Biochemist: The target is an RNA-binding S4 domain-containing protein from Spirochaetota, and the binder is an antibody Fv. The surface it covers combines the end of a helix, part of a strand sheet and the loops between them.
Target sequence: MRIDKFLKISLIFKTRSSGDKLIDDNRVFINNKPTKSSSTVKIGDTILIITTDKKTTYQVKQILEKNVSKELAKTMYEIINEESNEF
Starting binder, heavy chain then light chain: VH: QVQLVQSGAEVKKPGASVKVSCKASGYTFRKYFMNWVRQAPGQGLEWMGWILAKVDYANYAQKVQGRVTMTADTSTSTAYMDLRSLRSDDTAVYYCARALSPKRPSTALVMAVWGQGTTVTVSS VL: DIVMTQTPLSLSVTPGQPASISCKSSQSLVDSDGNNYLYWYLQKPGQPPQLLIYEASKRFSGVPDRFSGSGSGTDFTLKISRVEAEDVGIYYCMQGLQGPVTFGQGTKVEIK

The predicted pose of the binder on its target:
């Protein structure tokens, strides 16, 4: 699944454009490598997202494509690390 | 013009540490990946890792994981590579190298601009 | 890790003649964007490496047009149409698709 679609369906980002903006800014890494919106993810991959506030590492647990409820979206990943950035 | 100027040669004993600096000029320092690559005498090139100052994040080659720290000082536009617990097989020329472009993943790890190299000799 | 294998490891060329260097990767270097994450560097005697070719076939700024890259997937070639004295050095291929970034062993090019 494309990373931009995954981030949207999993509700890690509310909109696709929010995810694309961070990807274009080199703030999203798949298995510790820089990404583009068309980069693919698979089960077991790690996704690191770095915002101004924090660094969060997600592990892909399952990939769901259609009719994904808010409850099901949370099952697509597990947060395996989160570090707060200081201002 | 884009330029990377590295610190001078170092001679160290086994078990010591070395910190190599790489001062950048002529571009927006924090936006580009800075790679570190080493070359043992008569040997090929070995990638050690990269740092991206914009996000304060570094990624290291597994062979040196745990012994290396890469940092960046945006106020001085200087990248640093600190290698600890030195062994004789760490004897090499150490290069910093800036990525080709700041954005595209296909060019973000491509080493386009290289420093002059820093010779580190580890001997008893 | 992606293993990069260069052939030959050494090449002696008469000035003005062509040269060809092969680079093979242990897995495909084509990503979902269709690009090949394969790069060529030249290290002249006593100098740091310099970028020649990026994305398998694109010449970096200032690289003479006698240098050309070709290939896709796992098999790549660097060609020098007419070798000049300034082309002497060690040529490396590199992959930038997966961490760790890896280089070939190098090909030493000499003038005979």
């Amino acid at each position: 699944m494309r990373i931009d679609k995954f981030l949207k369906i999993s509700l890690i980002f509310k909109t696709r454009s929010s995810g694309d903006k961070l990807i274009d800014d080199n703030r999203v890494f798949i298995n510790n490598k820089p990404t583009k919106s068309s980069s693919t993810v698979k089960i077991g991959d790690t996704i690191l997202i770095i915002t101004t506030d924090k660094k969060t590492t997600y592990q892909v647990k399952q990939i769901l494509e259609k009719n994904v409820s808010k409850e099901l979206a949370k099952t697509m990943y597990e947060i395996i690390n989160e570090e707060s950035n200081e201002f | 013009q884009v330029q990377l100027v590295q610190s001078g040669a170092e001679v160290k004993k086994p078990g010591a540490s070395v910190k190599v600096s790489c001062k950048a000029s002529g571009y927006t320092f924090r936006k580009y990946f800075m790679n570190w690559v080493r070359q043992a005498p008569g040997q090929g090139l070995e990638w050690m890792g990269w740092i991206l100052a914009k996000v304060d994040y570094a990624n290291y080659a597994q062979k040196v994981q745990g012994r290396v720290t890469m940092t960046a000082d945006t106020s001085t536009s200087t990248a640093y590579m600190d290698l600890r617990s030195l062994r004789s097989d760490d004897t090499a020329v150490y290069y910093c190298a800036r990525a080709l472009s700041p954005k595209r993943p296909s060019t973000a790890l491509v080493m386009a601009v290289w420093g002059q190299g820093t010779t580190v000799t580890v001997s008893s | 890790d992606i293993v990069m294998t260069q052939t030959p490891l050494s090449l002696s060329v008469t000035p003005g003649q062509p040269a060809s260097i092969s680079c093979k990767s242990s897995q495909s270097l084509v990503d979902s964007d269709g690009n090949n994450y394969l790069y060529w560097y030249l290290q002249k005697p006593g100098q740091p490496p310099q970028l020649l070719i990026y994305e398998a076939s694109k010449r970096f700024s200032g690289v003479p047009d006698r240098f050309s890259g070709s290939g896709s997937g796992t098999d790549f070639t660097l060609k020098i149409s007419r070798v000049e004295a300034e082309d002497v050095g060690i040529y490396y291929c590199m992959q930038g698709l997966q961490g760790p970034v890896t280089f070939g062993q190098g090909t030493k090019v000499e003038i005979k």
What does that surface offer a binder?

Structural biologist: Three kinds of chemistry. Asp24 and Asp25 bring negative charge, Phe29, Leu48 and Ile50 form a greasy patch, and the loop through Lys33, Pro34 and Lys36 is largely positive. Binder residues carry H: or L:, target residues carry no prefix, and numbering simply runs along each chain. Every structure and every verdict we discuss is computed, not measured. The starting design has no confidently predicted pose, so its contacts can't be read.

Biochemist: The first step is H:Arg104→Pro, in the third heavy-chain loop. With no reliable pose, I can't say what the arginine touches. Is the substitution harmful or helpful to the complex with the target?

Structural biologist: Helpful, by prediction, and it becomes the current lead. There is now a pose to read, yet H:Pro104 has no steady contact in it. Losing a positive charge near a lysine-bearing loop may help, but the contacts don't show why.

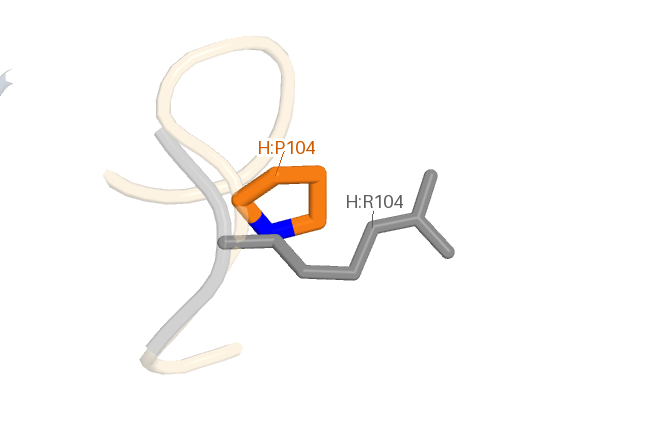
Close-up of H:Arg104→Pro, with the old side chain gray and the new one orange; no target residue is near enough to be drawn. These views use one predicted model apiece and draw its polar contacts as dashes; the description keeps to bonds found in a majority of the models.

Biochemist: Next is H:Tyr57→His, in the second heavy-chain loop. The tyrosine hydrogen-bonds to Asn32 and packs against Leu48 and Ile50. Does the variant still hold onto the target as well as before?

Structural biologist: Yes, and even better, the model predicts, so histidine is carried forward. It keeps the packing on Leu48 and Ile50 but gives up the bond to Asn32. Elsewhere, L:Ser32 gains a hydrogen bond to Thr40. A smaller ring probably still suits the greasy patch, and the Asn32 bond seems dispensable.

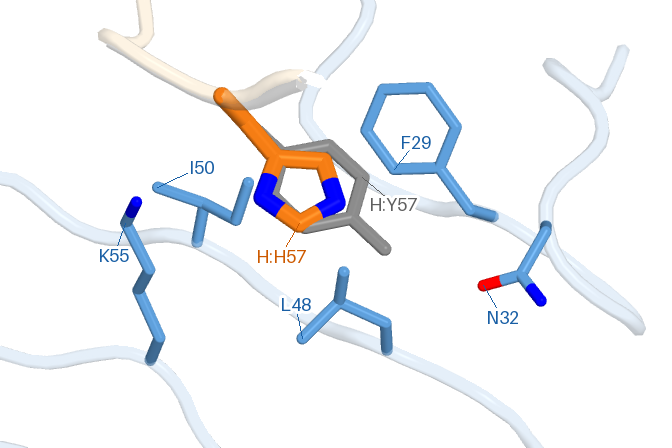
Close-up of H:Tyr57→His beside Phe29, Asn32, Leu48, Ile50 and Lys55 of the target.

Biochemist: Now three together: H:Phe33→Tyr + H:Ser106→Thr + L:Asn35→Asp. H:Phe33 packs on Asn26, Phe29 and Pro34, while the other two have no steady contact. Does the set weaken the interaction between the binder and the target?

Structural biologist: No, the interaction is predicted to tighten, and all three join the lead. H:Tyr33 still packs on Phe29 and Pro34, and H:Thr106 touches nothing steadily. L:Asp35 forms a salt bridge with Lys36, as does L:Asp31. L:Ser32 now bonds to the backbone of Ser38, and H:Ala108 packs on Pro34, though L:Asp33 no longer packs on Lys36. Added negative charge facing a lysine is a plausible reason, but this step can't divide the credit.

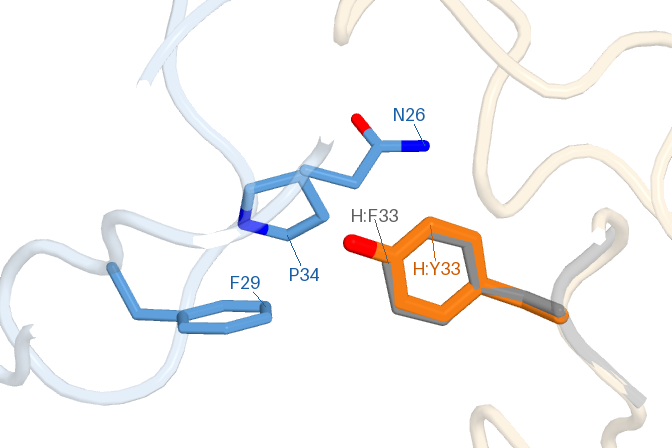
Close-up of H:Phe33→Tyr beside Asn26, Phe29 and Pro34 of the target.

Biochemist: On that lead, H:Leu52→Asn. The leucine, in the second heavy-chain loop, only grazes Asn26 and Phe29. Is binding lost?

Structural biologist: Yes, predicted binding declines sharply, and leucine stays. H:Asn52 does gain a hydrogen bond to the backbone of Asn26. But H:Lys54 loses its bond to the backbone of Asp25, H:Asn59 stops packing on Asn32, and H:Pro105 leaves Pro34. A polar side chain is probably a poor neighbor for Phe29, and one new bond doesn't make up for it.

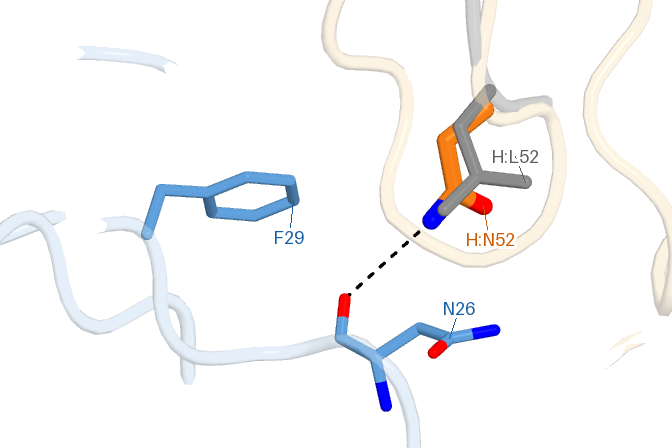
Close-up of H:Leu52→Asn beside Asn26 and Phe29 of the target.

Biochemist: Over to the light chain's third loop, with L:Leu97→Arg. The leucine has only marginal contact with Lys33. Would the variant be a stronger or a weaker candidate for binding the target?

Structural biologist: Neither; the two are predicted to be about equivalent, and the current lead stands. The arginine is just as marginal to Lys33, and L:Ser32 loses its bond to the backbone of Ser38. With so little contact here, even a like charge near a lysine seems to matter little.

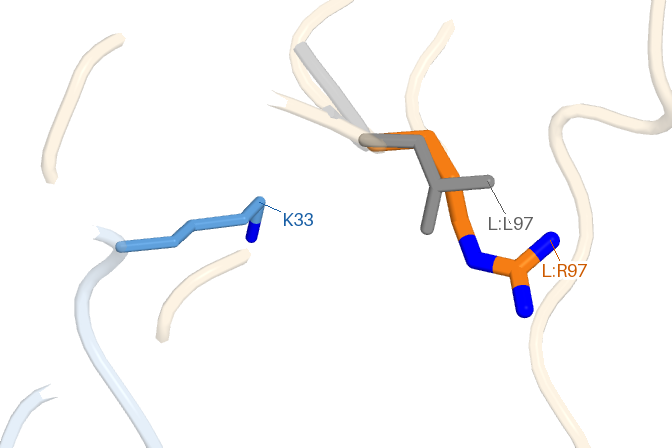
Close-up of L:Leu97→Arg beside Lys33 of the target.

Biochemist: Back to the greasy patch, with H:His57→Lys. The histidine packs on Leu48 and Ile50. Is lysine harmful or helpful there?

Structural biologist: Harmful, the model predicts, so histidine remains. Yet lysine gains contacts: it packs on Phe29 as well as Leu48 and Ile50, and hydrogen-bonds to Asn32. H:Val55 also reaches Phe29, and H:Asp56 pairs with Lys55. The contact list doesn't explain the loss; a likely cost is placing a full charge against greasy side chains.

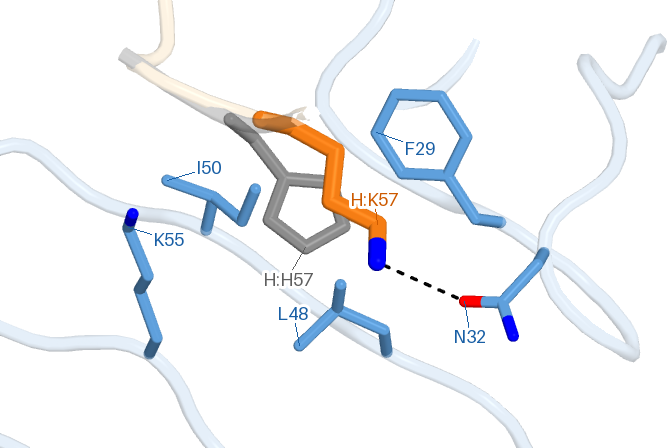
Close-up of H:His57→Lys beside Phe29, Asn32, Leu48, Ile50 and Lys55 of the target.

Biochemist: The next step is H:Leu52→Asn + H:Pro105→Gly + L:Gly99→Ala. H:Leu52 grazes Asn26 and Phe29, H:Pro105 packs on Pro34, Thr35 and Lys36, and L:Gly99 has no steady contact. Does this variant still hold on as well?

Structural biologist: No, it is predicted to hold on far less well, and none of the three is kept. H:Gly105 merely brushes Lys36, and H:Ala108 comes off Pro34. H:Asn52 again bonds to the backbone of Asn26, while L:Ala99 touches nothing steadily. Glycine has no side chain to pack with, but H:Leu52→Asn alone already did badly, so glycine's share is unknown.

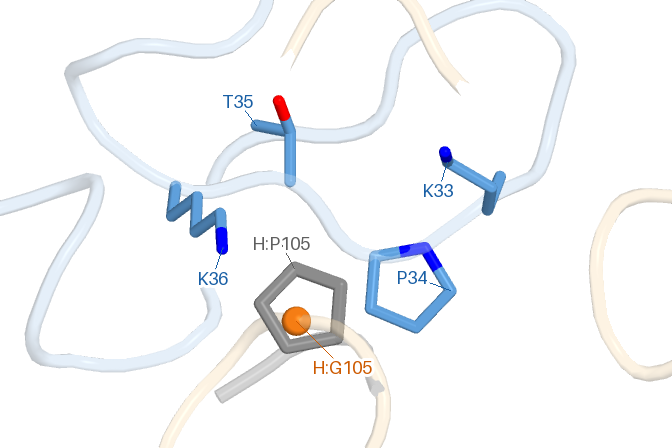
Close-up of H:Pro105→Gly beside Lys33, Pro34, Thr35 and Lys36 of the target.

Biochemist: Another triple: H:Lys31→Leu + H:Tyr33→Glu + H:Lys54→Asn. H:Lys31 barely reaches Asn26, and H:Tyr33 packs on Phe29 and Pro34. H:Lys54 packs on Asp25, forms a salt bridge with it and bonds to its backbone. Does the set weaken the interaction?

Structural biologist: Yes, very strongly by prediction, and the lead is untouched. No pose can be trusted, so there are no new contacts to compare. Losing the positive partner of Asp25 and putting a negative charge beside Phe29 are both likely costs, but they can't be separated.

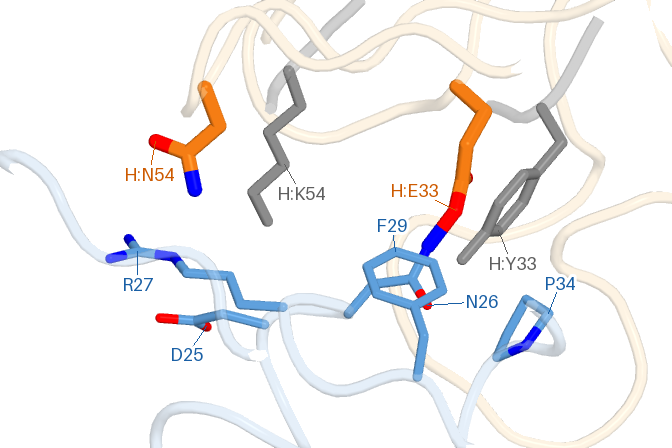
Close-up of H:Lys54→Asn and H:Tyr33→Glu beside Asp25, Asn26, Arg27, Phe29 and Pro34 of the target.

Biochemist: Then H:Tyr33→Phe by itself, removing only the hydroxyl from a ring that packs on Phe29 and Pro34. Is binding lost?

Structural biologist: No, it's preserved at about the same predicted level, so the lead keeps its tyrosine. Phenylalanine packs on Phe29, Pro34 and also Asn26, while H:Ala108 lets go of Pro34. The aromatic ring appears to matter here more than the hydroxyl.

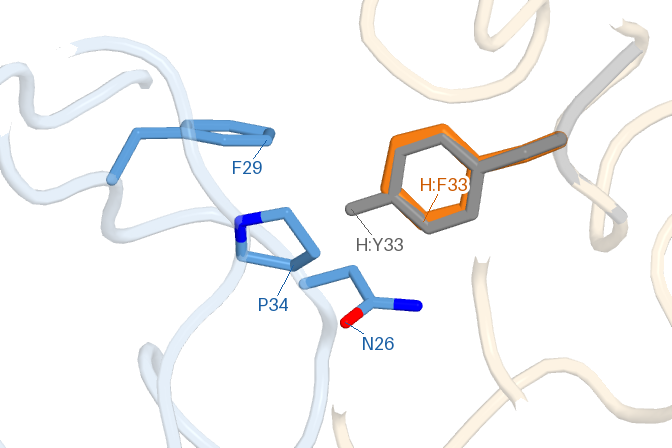
Close-up of H:Tyr33→Phe beside Asn26, Phe29 and Pro34 of the target.

Biochemist: Same position, H:Tyr33→Lys, again replacing the ring on Phe29 and Pro34. Stronger or weaker candidate?

Structural biologist: Weaker, it seems, by a wide predicted margin, and tyrosine stays. The variant has no confident placement, so its contacts are unknown. Lysine offers a charge where Phe29 and Pro34 would be expected to favor a ring.

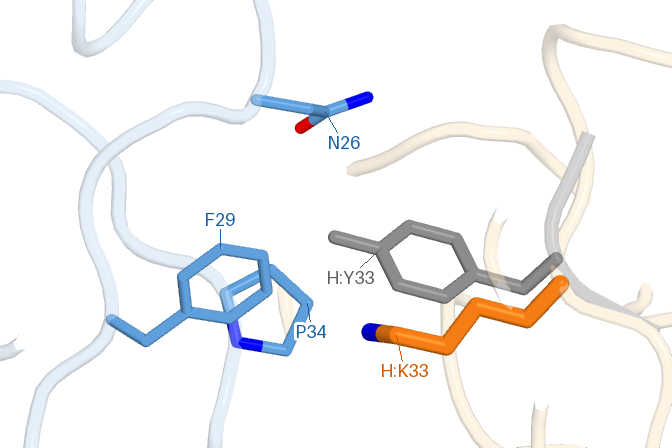
Close-up of H:Tyr33→Lys beside Asn26, Phe29 and Pro34 of the target.

Biochemist: Now H:Lys103→Asn + H:Ala108→Arg + L:Tyr37→Trp. H:Lys103 forms a salt bridge with Asp24 and bonds to its backbone, H:Ala108 packs on Pro34, and L:Tyr37 lies at the margin of Lys33 and Lys36. Harmful or helpful?

Structural biologist: Harmful, and severely so in the prediction; the set is dropped. H:Asn103 keeps the backbone bond but not the salt bridge. H:Arg108 packs on Asn26 and bonds to it and to the backbones of Ile23 and Thr35, while H:Pro105 loses Pro34 and Thr35. L:Trp37 just grazes Lys36. The lost charge pair with Asp24 may contribute, but no single change can be blamed.

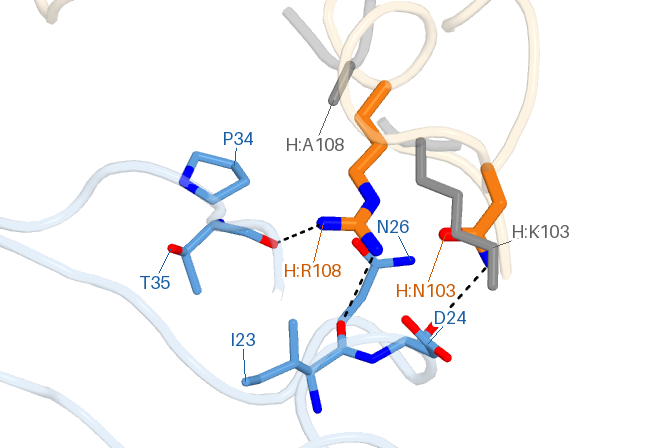
Close-up of H:Ala108→Arg and H:Lys103→Asn beside Ile23, Asp24, Asn26, Pro34 and Thr35 of the target.

Biochemist: On the light chain, L:Gln98→Ile, where the glutamine scarcely meets Lys33. Does the variant hold onto the target as well as before?

Structural biologist: Yes, just as well, according to the prediction, though with no gain to displace the lead. Isoleucine is equally marginal to Lys33. Polarity probably counts for little where the side chain has so little contact.

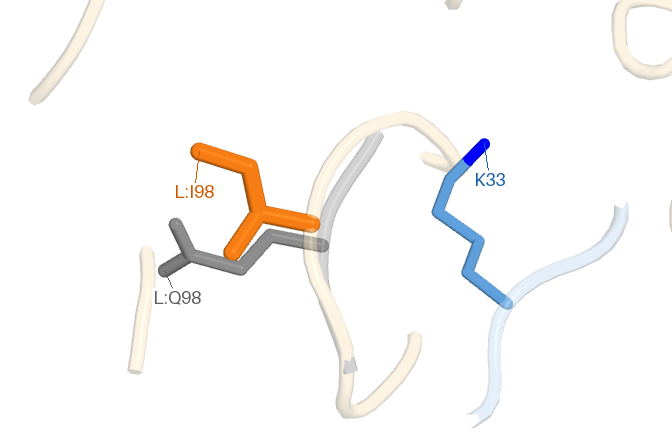
Close-up of L:Gln98→Ile beside Lys33 of the target.

Biochemist: Once more at the aromatic position, H:Tyr33→Pro, against the same Phe29 and Pro34 packing. Does it weaken the interaction?

Structural biologist: Yes, drastically, the model predicts, and the lead is unchanged. Again no confident pose emerges. Proline is greasy but small and not aromatic, so it probably can't replace the ring.

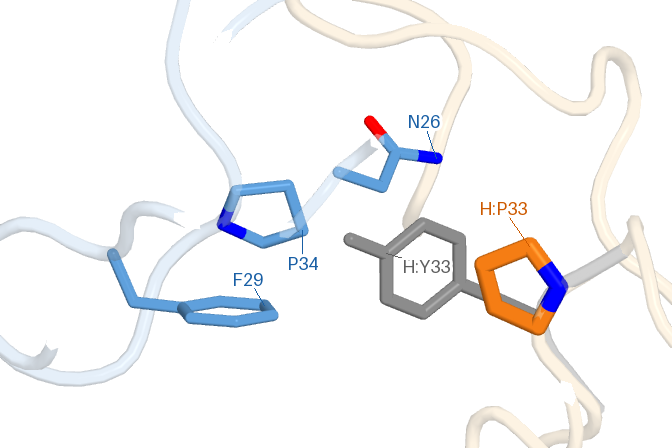
Close-up of H:Tyr33→Pro beside Asn26, Phe29 and Pro34 of the target.

Biochemist: Next, H:Lys31→Tyr + H:Leu52→Lys + L:Leu97→Pro. All three old residues are marginal: H:Lys31 to Asn26, H:Leu52 to Asn26 and Phe29, L:Leu97 to Lys33. Is binding lost?

Structural biologist: Yes, predicted binding falls steeply, and the set is set aside. The pose is too uncertain to read. A charged lysine near Phe29 is a reasonable suspect, given how asparagine fared at H:52, but the step doesn't isolate it.

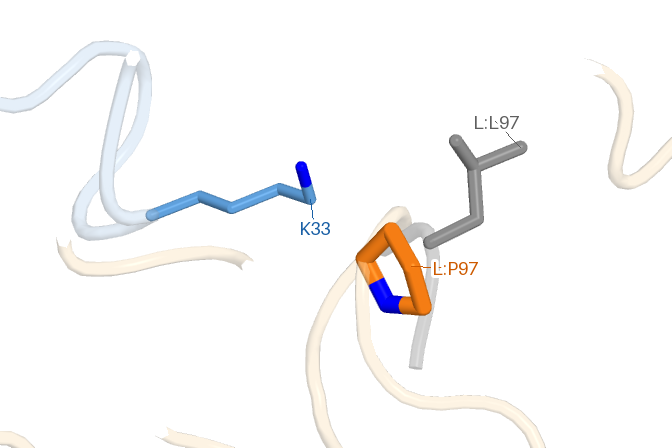
Close-up of L:Leu97→Pro beside Lys33 of the target, with the variant laid onto the earlier design's pose.

Biochemist: In the third heavy-chain loop, H:Leu109→Phe. The leucine packs on Pro34. Stronger or weaker?

Structural biologist: Much weaker, on the prediction, so leucine is retained. Phenylalanine still packs on Pro34, and H:His57 even gains Phe29, while L:Ser32 loses the Ser38 backbone. Those contacts hardly explain so large a drop; the bulkier ring may fit poorly.

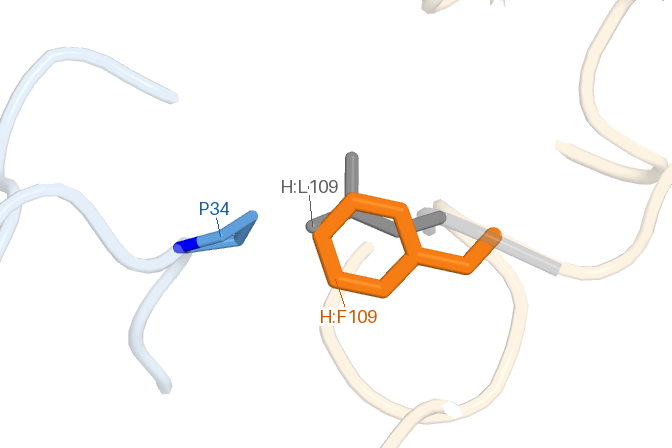
Close-up of H:Leu109→Phe beside Pro34 of the target.

Biochemist: Then H:Asn59→Leu + H:Leu109→Asn + L:Leu97→Val. H:Asn59 packs on Asn32 and bonds to its backbone, H:Leu109 packs on Pro34, and L:Leu97 skims Lys33. Harmful or helpful?

Structural biologist: Harmful, with a large predicted loss, and the lead stays put. H:Leu59 scarcely meets Asn32, H:Asn109 has no steady contact, and L:Val97 is as marginal as before. H:Pro105 and H:Ala108 both come away from Pro34. Leucine can't make the side-chain hydrogen bond that asparagine did, which may be part of it, but the three effects are mixed.

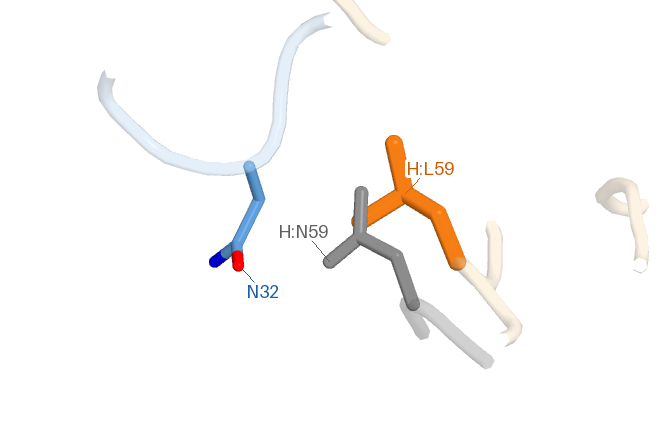
Close-up of H:Asn59→Leu beside Asn32 of the target.

Biochemist: L:Tyr37→His is next, alone. The tyrosine sits at the margin of Lys33 and Lys36. Does the variant still hold on as well?

Structural biologist: No, far less well by prediction, and tyrosine stays. The histidine has no steady contact, and across the interface H:Pro105 loses Pro34 and Thr35 while H:Leu109 loses Pro34. Such a slight direct contact doesn't explain the size of the effect. The smaller side chain may leave a gap.

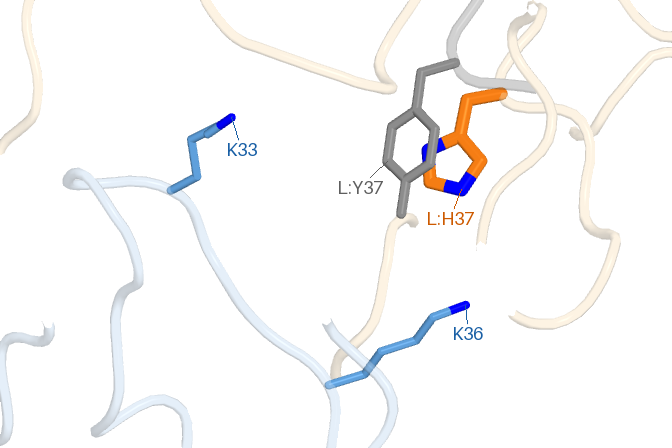
Close-up of L:Tyr37→His beside Lys33 and Lys36 of the target.

Biochemist: And H:Pro105→Glu, where the proline packs on Pro34, Thr35 and Lys36. Does a negative charge there weaken the interaction?

Structural biologist: Yes, it is predicted to weaken it, and proline is kept. The glutamate makes no steady contact, not even with the nearby lysines. H:Trp50 gains Pro34, H:Leu52 gains Asn26 and H:Val55 gains Phe29. Losing proline's greasy packing probably outweighs those gains.

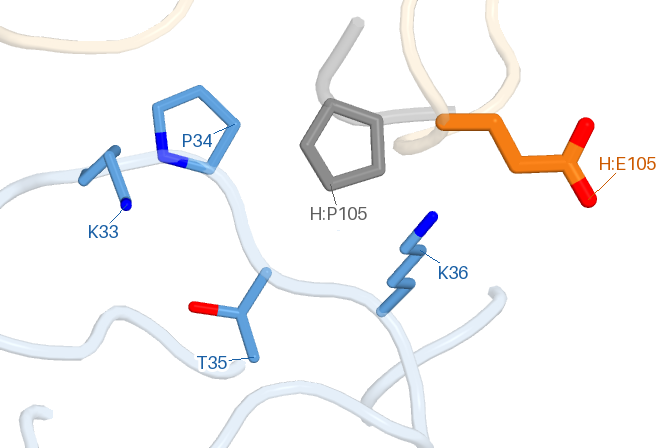
Close-up of H:Pro105→Glu beside Lys33, Pro34, Thr35 and Lys36 of the target.

Biochemist: So which design ends up best?

Structural biologist: The one carrying H:Arg104→Pro, H:Tyr57→His, H:Phe33→Tyr, H:Ser106→Thr and L:Asn35→Asp. It is predicted to be far better than the start, with a confident modelled interface.
Final design, heavy chain then light chain: VH: QVQLVQSGAEVKKPGASVKVSCKASGYTFRKYYMNWVRQAPGQGLEWMGWILAKVDHANYAQKVQGRVTMTADTSTSTAYMDLRSLRSDDTAVYYCARALSPKPPTTALVMAVWGQGTTVTVSS VL: DIVMTQTPLSLSVTPGQPASISCKSSQSLVDSDGDNYLYWYLQKPGQPPQLLIYEASKRFSGVPDRFSGSGSGTDFTLKISRVEAEDVGIYYCMQGLQGPVTFGQGTKVEIK

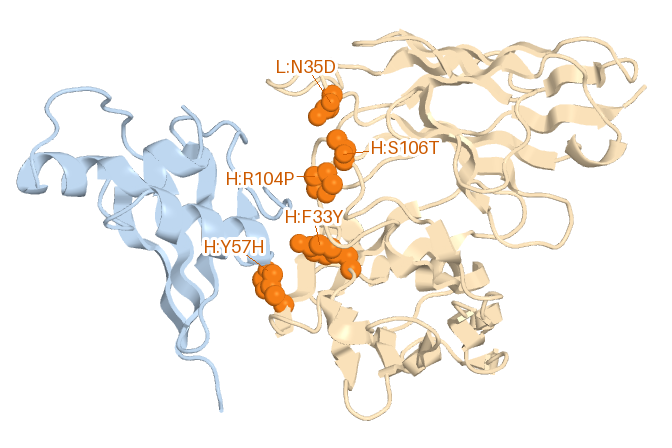
The whole final complex, target pale blue and binder pale orange, with the side chains that differ from the start shown as orange spheres.

Biochemist: What does this target want from a binder, then?

Structural biologist: The predictions favor an aromatic ring at H:33, against Phe29 and Pro34. Tyrosine and phenylalanine serve equally, lysine and proline fail, and glutamate failed only in company. At H:57, over Leu48 and Ile50, histidine is favored over tyrosine, and lysine is worse. H:52 should stay greasy: asparagine is costly alone, and lysine appeared only in a failed set.

Biochemist: And around Pro34 and the charges?

Structural biologist: Keep proline at H:105 and leucine at H:109; glutamate at the first and phenylalanine at the second each lose ground alone. H:Lys54 and H:Lys103 pair with Asp25 and Asp24, and H:Asn59 holds Asn32. Keeping them looks sensible, though they were changed only in combinations. On the light chain, aspartates at L:31, L:33 and L:35 surround Lys36, a good match of charge, though the gain with L:Asp35 came in a group. L:Tyr37 is worth keeping, since histidine alone is costly. L:97 and L:98 look more forgiving, accepting arginine and isoleucine respectively. Above all, avoid charge against the greasy patch, and don't count contacts alone: several variants gained some and were still predicted to bind worse.